Designing a minibinder against a biotin carboxylation domain-containing protein

Target sequence: MSGLAMDPASSSAIDDNDFDEDHGEHHPHRNSVHHKLRASSSIMQLKKLLVANRGEIPIRIFRTAHELSLHTVAVYSHEDRLSMHRQKADEAYEIGARGQYTPVGAYLAGDEIIKIAVEHNVNMIHPGYGFLSENAEFARNVEKAGLIVSL

Starting binder sequence: MSERDERLLRRAERLMRRVDREFADADPEEREEYRESYERELRFIARVFFPDEESFERFVEAFRRREARR

The two are predicted to dock like this:
């Protein structure tokens, strides 16, 4: 576990108890009620934040999120596929198909971004500033999808 | 507060200490503005860990108390 006393399940950064050991081993726990409750508790602690923006805005938000042990998700236009904000997130997904959106238009594609968030088990979307950050319809649609929107 | 909440408080404090160091050379007024900006962002992001308003407000108040003791 390089670099961080923070945690588990074979390589999982996580609750900075230095787990691990949690065993990361080949004897998976049985699917007993006791194992299920423990696994459910761990899963319920893992939260994902998607930042619906680009450039330095998501990089700053990811910094705060990582300090709080959140898992981070970037979205990016095809033109931004090599951008630093993609590289700083724990997961990253391209908005739409290649060529479907203009470089700016991708970040305004609220339905595509919500689809990505739902598909990848995101809990919260942070729109940053600009783009969808003042779009009330987007905020309502995020909430209708069962996600928290940070405004 | 639960053990998770205590860990979140310590992480929030660590973030704010990093912010204090990062902007140590800024004017006092600018440092306070940066600090407030990061505190707002932290509160909004931390919301994801709390299923109801009461538990979130207890966390925010505990954080404020720890910061006031500095």
């Amino acid at each position: 576990m390089s670099g961080l006393a923070m945690d588990p399940a074979s390589s999982s950064a996580i609750d900075d108890n230095d787990f691990d050991e949690d065993h990361g081993e080949h004897h998976p726990h049985r699917n007993s009620v006791h194992h299920k409750l423990r696994a459910s508790s761990s899963i319920m602690q893992l939260k994902k934040l998607l930042v619906a923006n680009r450039g330095e805005i998501p990089i700053r938000i990811f910094r705060t999120a990582h300090e709080l042990s959140l898992h981070t998700v970037a979205v990016y236009s095809h033109e931004d596929r090599l951008s630093m904000h993609r590289q700083k997130a724990d997961e990253a997904y391209e908005i739409g198909a290649r060529g479907q959106y203009t470089p700016v238009g991708a970040y305004l594609a609220g339905d595509e971004i919500i689809k990505i968030a739902v598909e990848h088990n995101v809990n919260m979307i942070h729109p940053g500033y600009g783009f969808l950050s003042e779009n009330a319809e987007f905020a309502r649609n995020v909430e209708k999808a069962g996600l928290i929107v940070s405004l | 507060m639960s053990e998770r909440d205590e860990r979140l408080l310590r992480r929030a404090e660590r973030l704010m200490r990093r912010v204090d160091r990062e902007f140590a050379d800024a004017d006092p007024e600018e440092r306070e503005e940066y600090r407030e900006s990061y505190e707002r962002e932290l509160r909004f992001i931390a919301r994801v860990f709390f299923p109801d308003e009461e538990s979130f407000e207890r966390f925010v108040e505990a954080f404020r108390r720890r910061e006031a003791r500095r």

All structures and outcomes here are model predictions, and none has been tested by experiment.

1. Is predicted binding enhanced by the R11H/Y38Q variant? Result: No, greatly diminished. In the starting binder, the current lead, Arg11 on helix 1 hydrogen-bonds to the target's Ser69 and Glu67 backbone and lies against Glu67 and Leu68. Tyr38 on helix 2 rests on target Arg60. The variant cannot be placed confidently. Histidine may lack arginine's reach, but either replacement could be responsible.

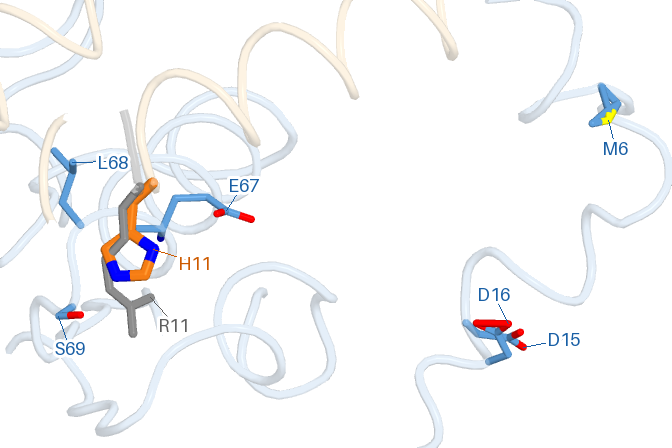
R11H near target Glu67, Leu68 and Ser69, with the old side chain gray, the new one orange and target residues blue. Dashes in these pictures mark polar contacts in a single prediction; the description keeps to bonds found in a majority of the models.

2. Where does R14L/R18E stand against the current lead in predicted binding? Result: Behind it. Both helix 1 arginines form salt bridges with target Glu67. Leu14 only grazes that residue, and Glu18 hardly reaches target Arg63. Losing both bridges probably outweighs relieving the repulsion between binder Arg18 and target Arg63.

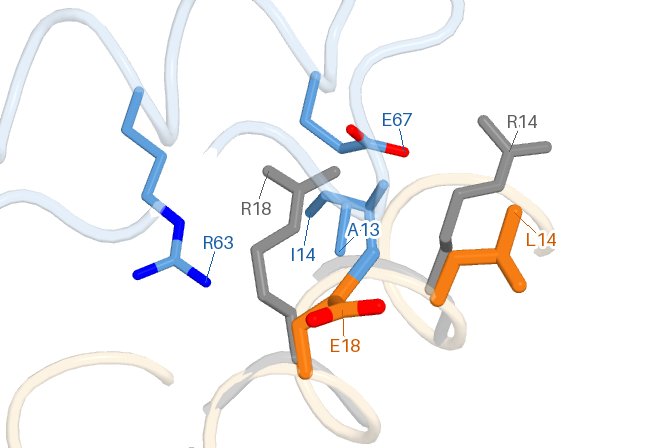
R14L/R18E near target Arg63 and Glu67, with the old binder laid onto the new pose.

3. Does Y38E/F49Y favour predicted binding or disfavour it? Result: It favours it, and this variant becomes the current lead. On helix 2, Tyr49 keeps phenylalanine's packing against target Lys47 and Leu70, while its hydroxyl adds hydrogen bonds to the backbone of Leu68 and Ser69. Glu38 trades contact with target Arg60 for a hydrogen bond to Thr64. Either or both may help.

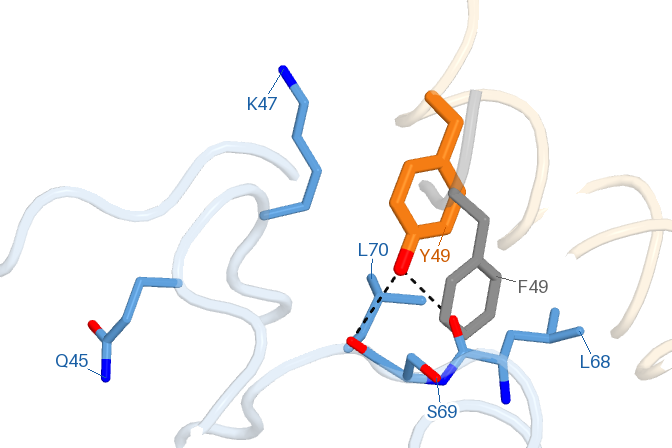
F49Y beside target Lys47, Leu68, Ser69 and Leu70.

4. Could F44Q cost the binder some of its predicted grip? Result: No, the grip tightens, and the replacement is carried forward. Phe44 on helix 2 lies against target Met124, His126 and Ser150, whereas Gln44 only brushes the surface. Binder Glu41 now settles against target His126, so removing the ring may make room for a better-suited polar partner.

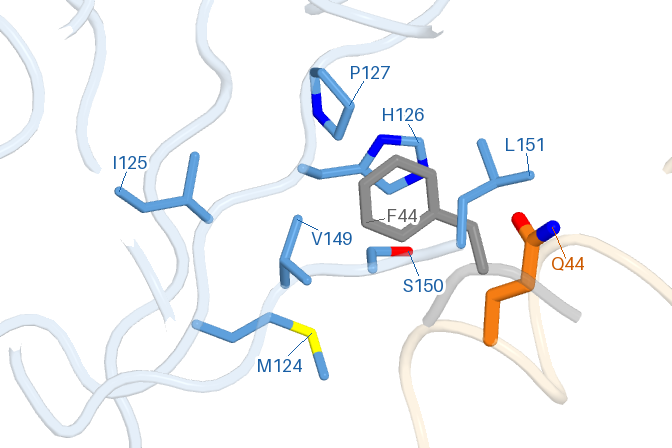
F44Q near target Met124, His126, Ser150 and Leu151.

5. Is E41P tolerated without loss of predicted affinity? Result: No, affinity is lost. Glu41 touches target Thr64 and His126 and hydrogen-bonds to the latter, while proline scarcely meets Thr64. Binder Gln44 takes over the bond to His126, apparently without compensating. Proline also lacks a backbone NH and may distort helix 2.

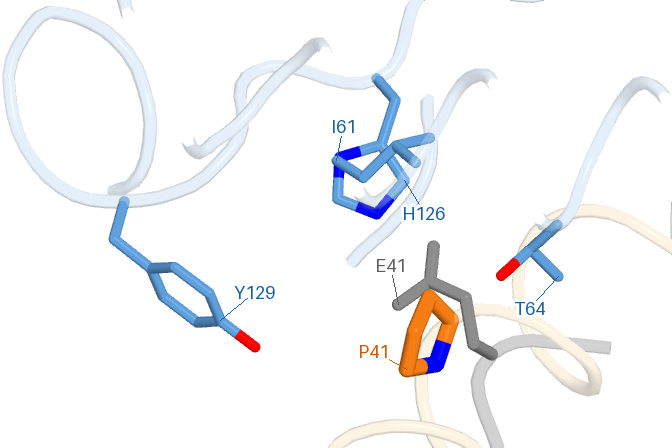
E41P near target Thr64 and His126.

6. Which direction does predicted binding move with R11F/E38K? Result: Sharply downward. No reliable binding arrangement emerges. Phenylalanine cannot make the hydrogen bonds from Arg11 to target Glu67 and Ser69, and lysine reverses the charge of Glu38, the partner of target Thr64. Either could explain the fall.

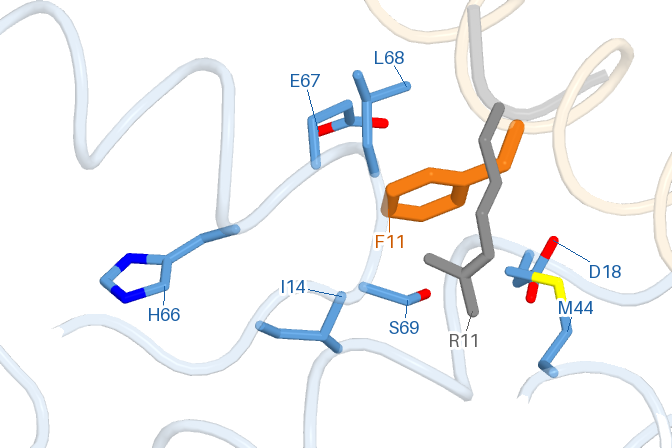
R11F near target Glu67, Leu68 and Ser69, with the variant laid onto the earlier pose.

7. Does R4E/R11Y enhance predicted binding? Result: No, it diminishes it greatly. Arg4, early in helix 1, lies against target Ile43 and Met44, and Arg11 bonds to target Glu67 and Ser69. The variant's placement is uncertain. Tyrosine's hydroxyl may be a poor substitute for arginine's several hydrogen-bond donors, though the charge reversal at position 4 could also matter.

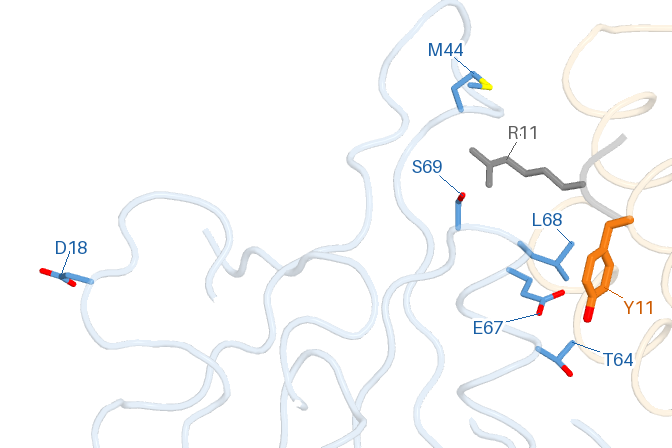
R11Y near target Glu67, Leu68 and Ser69.

8. How does Y49L compare with the current lead in predicted binding? Result: It falls far behind. Leucine still touches target Lys47 and Leu70, but loses tyrosine's contact with Met44 and its hydrogen bonds to the Leu68 and Ser69 backbone. The binder shifts, and its Arg11 lets go of target Leu68 and Ser69. This single replacement suggests that hydrophobic packing alone is insufficient here.

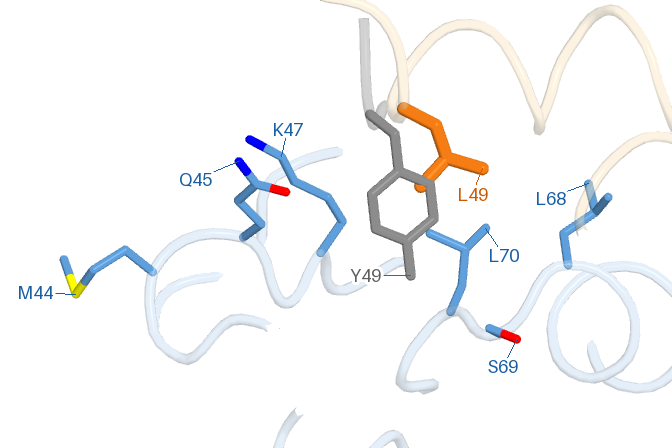
Y49L among target Met44, Lys47, Leu68, Ser69 and Leu70.

9. Does the model favour or disfavour R10V/R14F for binding? Result: It disfavours it. Position 10 on helix 1 has no lasting target contact before or after. Phe14 rests against target Glu67 where arginine made a salt bridge, and the binder moves. A nonpolar ring probably suits that carboxylate poorly, although valine could also weaken the helix.

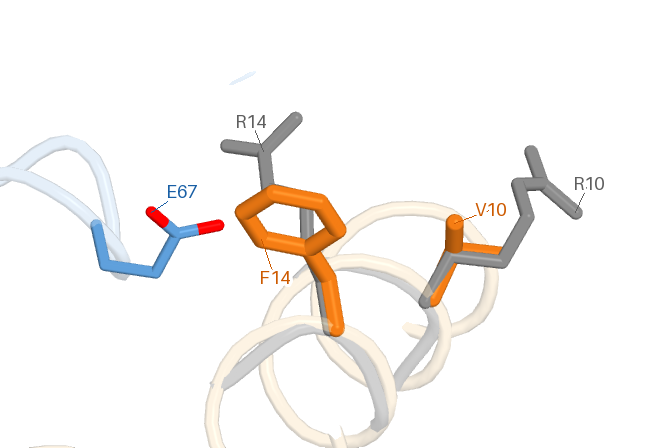
R10V/R14F near target Glu67, with the old binder laid onto the new pose.

10. Could L15I/L42V loosen the predicted grip? Result: No, it tightens, and this variant becomes the current lead. Ile15 on helix 1 keeps contact with target Glu67 and adds Leu68. Val42 on helix 2 also fits against Leu68, which leucine only skimmed. The binder repositions, giving up the salt bridge from its Arg14 to target Glu67. Together, the beta-branched side chains seem to enclose Leu68 better.

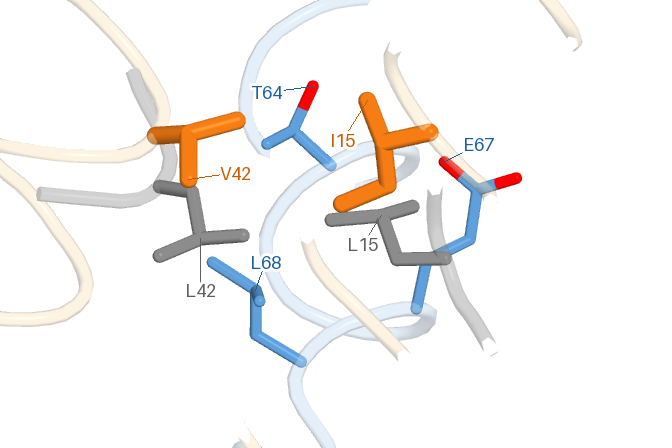
L15I/L42V beside target Thr64, Glu67 and Leu68.

11. Is R11Y/R18G tolerated without loss of predicted affinity? Result: No, the loss is large. The model finds no convincing placement. Besides replacing Arg11, the variant removes Arg18, which lies along target Arg63 and Glu67 and forms a salt bridge with the latter. Both charged partners of Glu67 are gone, and glycine may also loosen helix 1.

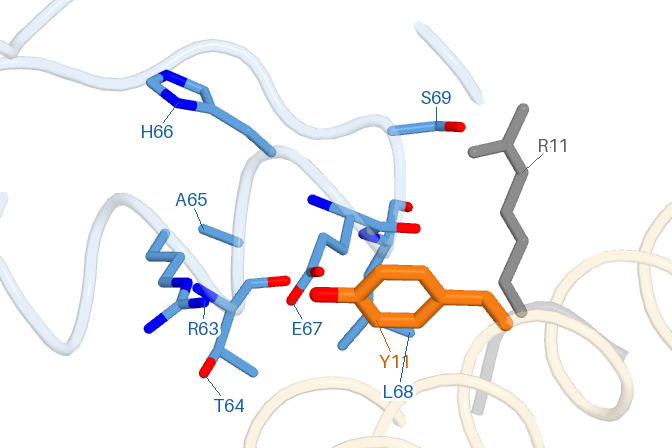
R11Y near target Glu67, Leu68 and Ser69, with the variant laid onto the earlier pose.

12. Which way does predicted binding move with I15D? Result: Steeply downward. Ile15 sits against target Glu67 and Leu68, and with aspartate the complex cannot be modelled confidently. A negative charge beside another carboxylate and a nonpolar leucine would probably bring both repulsion and the cost of shedding water.

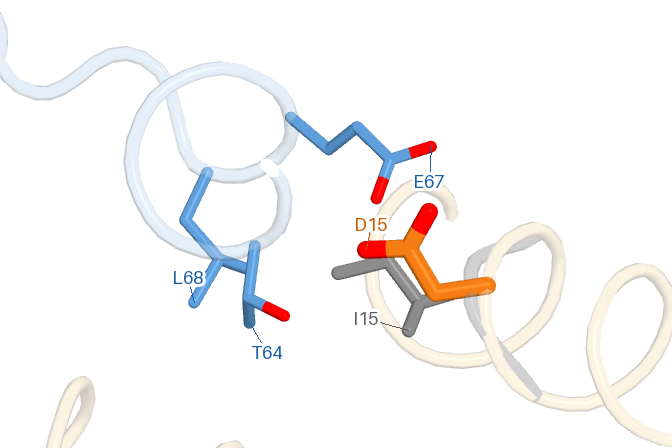
I15D near target Thr64, Glu67 and Leu68, with the variant laid onto the earlier pose.

13. Is binding expected to be enhanced by E41D/Y49L? Result: No, diminished. The shorter Asp41 keeps the hydrogen bond to target His126 but no longer packs against it. Leu49 makes no bonds to the target backbone and only grazes Leu68 and Leu70, and the binder shifts. Variant 8 suggests that losing the tyrosine contributes, while aspartate's own effect remains unknown.

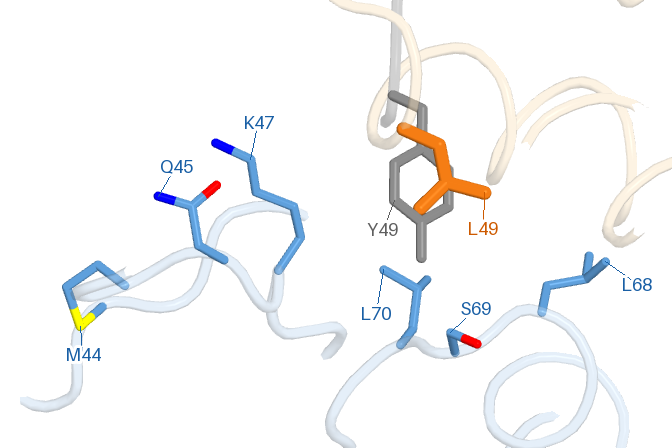
Y49L near target Lys47, Leu68, Ser69 and Leu70.

14. Where does E38D/V48E stand against the current lead in modelled binding? Result: Far behind. Val48 on helix 2 nestles among target Lys47, Leu70, Asn123 and Met124, and Glu38 bonds to target Thr64. The variant has no dependable docking position. A charge in valine's largely nonpolar niche is a plausible cause, but Asp38 may also be too short for Thr64.

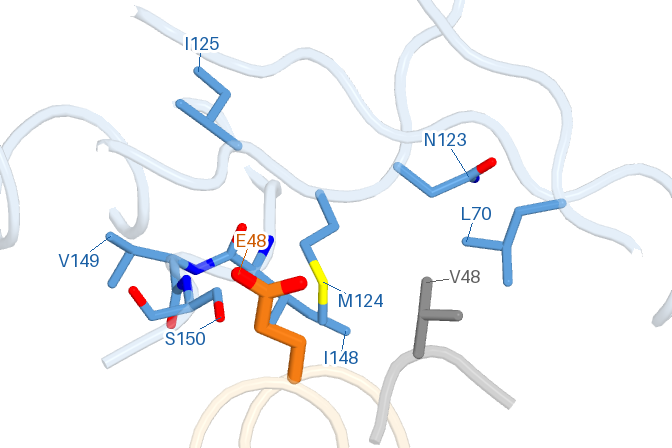
V48E near target Leu70, Asn123 and Met124, with the variant laid onto the earlier pose.

15. Does L8R/V48M favour predicted binding or disfavour it? Result: It strongly disfavours it. Leu8 on helix 1 packs against target Leu68, whereas Arg8 merely brushes target Asp16 and Asp18. Met48 keeps all four of valine's partners, but the binder shifts and its Val42 also leaves target Leu68. Uncovering that leucine may be the problem, though methionine's extra length could contribute.

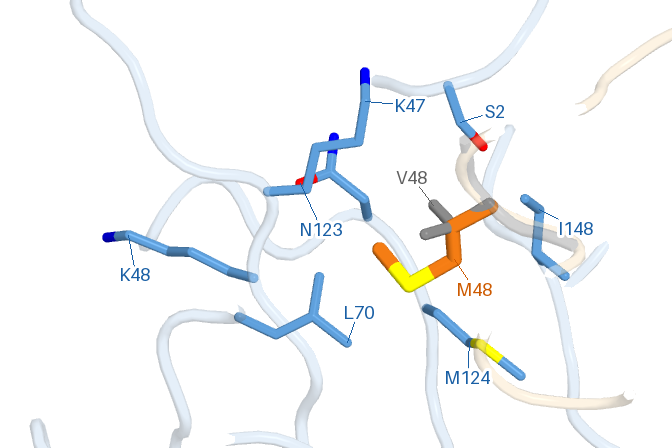
V48M among target Lys47, Leu70, Asn123 and Met124, with the old binder laid onto the new pose.

16. Could R47S cost some predicted grip? Result: No, the grip stays about as before, and the current lead is kept. Arg47 on helix 2 leans on target Met124, which serine hardly reaches, and binder Val48 loses contact with target Asn123. These contacts appear to add little.

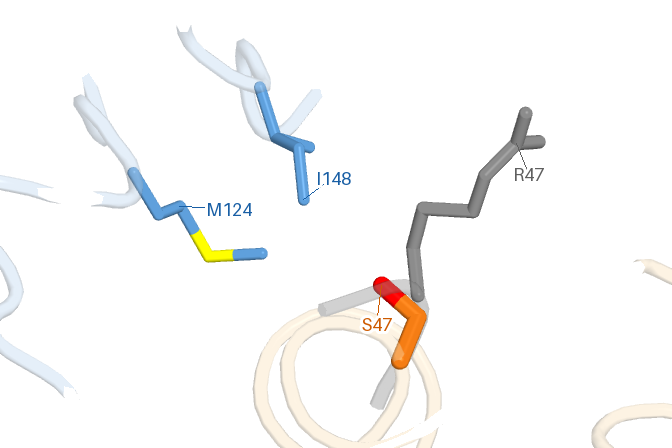
R47S near target Met124 and Ile148.

17. Is I15L/Y49L tolerated without loss of computed affinity? Result: No, much is lost. Leu15 meets target Thr64 instead of Glu67 and Leu68, while Leu49 keeps only target Leu70. The binder moves, and its Arg11 and Val42 stop packing on target Leu68. Binder Arg14 regains its salt bridge to target Glu67, which seems insufficient to offset these losses.

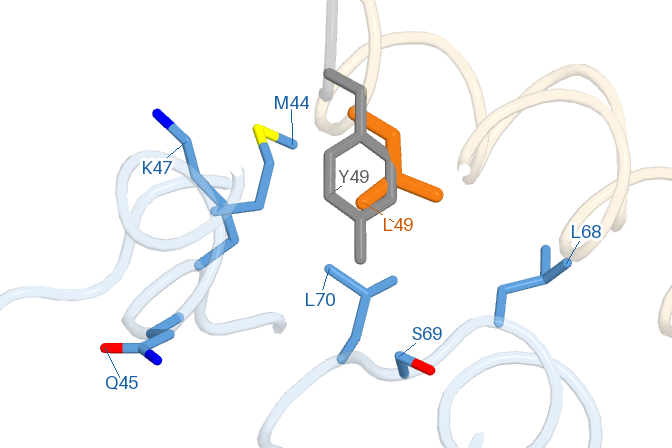
Y49L near target Lys47, Leu68, Ser69 and Leu70.

18. In which direction does E41P/R47K move predicted binding? Result: Downward. Pro41 loses glutamate's hold on target His126, and Lys47 only skims target Met124. As the binder shifts, its Gln44 again picks up the bond to His126. Variants 5 and 16 point to proline as the likelier cause.

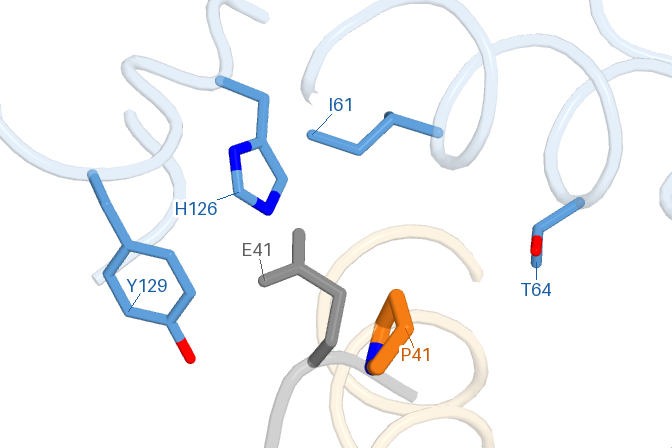
E41P near target Thr64 and His126.

The best design overall is variant 10, which carries L15I/Y38E/L42V/F44Q/F49Y. It is predicted to bind far better than the starting binder, through a confidently modelled interface.

Final binder sequence: MSERDERLLRRAERIMRRVDREFADADPEEREEYRESEEREVRQIARVYFPDEESFERFVEAFRRREARR

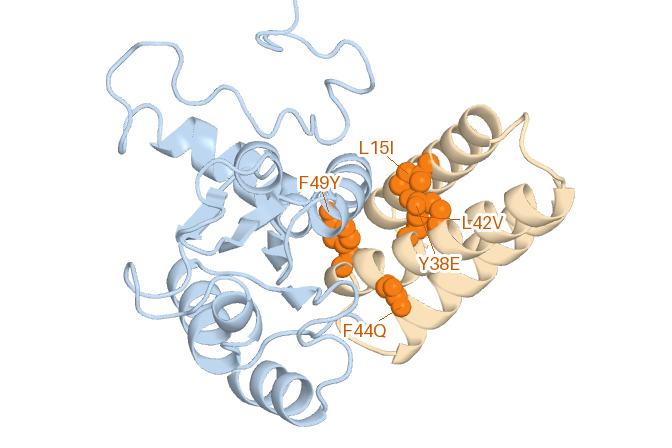
The final complex, with the target pale blue, the binder pale orange and side chains that differ from the start as orange spheres.

What does this target want from a binder? The predictions favour nonpolar side chains around its Leu68 and Leu70, supplied by binder Leu8, Ile15, Val42, Ile45 and Val48, although Ile45 was never varied. They favour tyrosine at position 49, which both packs and hydrogen-bonds to the target backbone at Leu68 and Ser69. Binder Arg11 and Arg18 supply hydrogen bonds and positive charge around target Glu67. Every variant lacking Arg11 fares far worse, but each also carries a second replacement.

On helix 2, the predictions favour glutamates at 38 and 41 to bond with target Thr64 and His126, and glutamine over phenylalanine at 44. Position 47 tolerates serine. They argue against aspartate at 15, proline at 41 and leucine at 49 and, less certainly, against charges at 8 or 48 and the removal of the arginines facing target Glu67.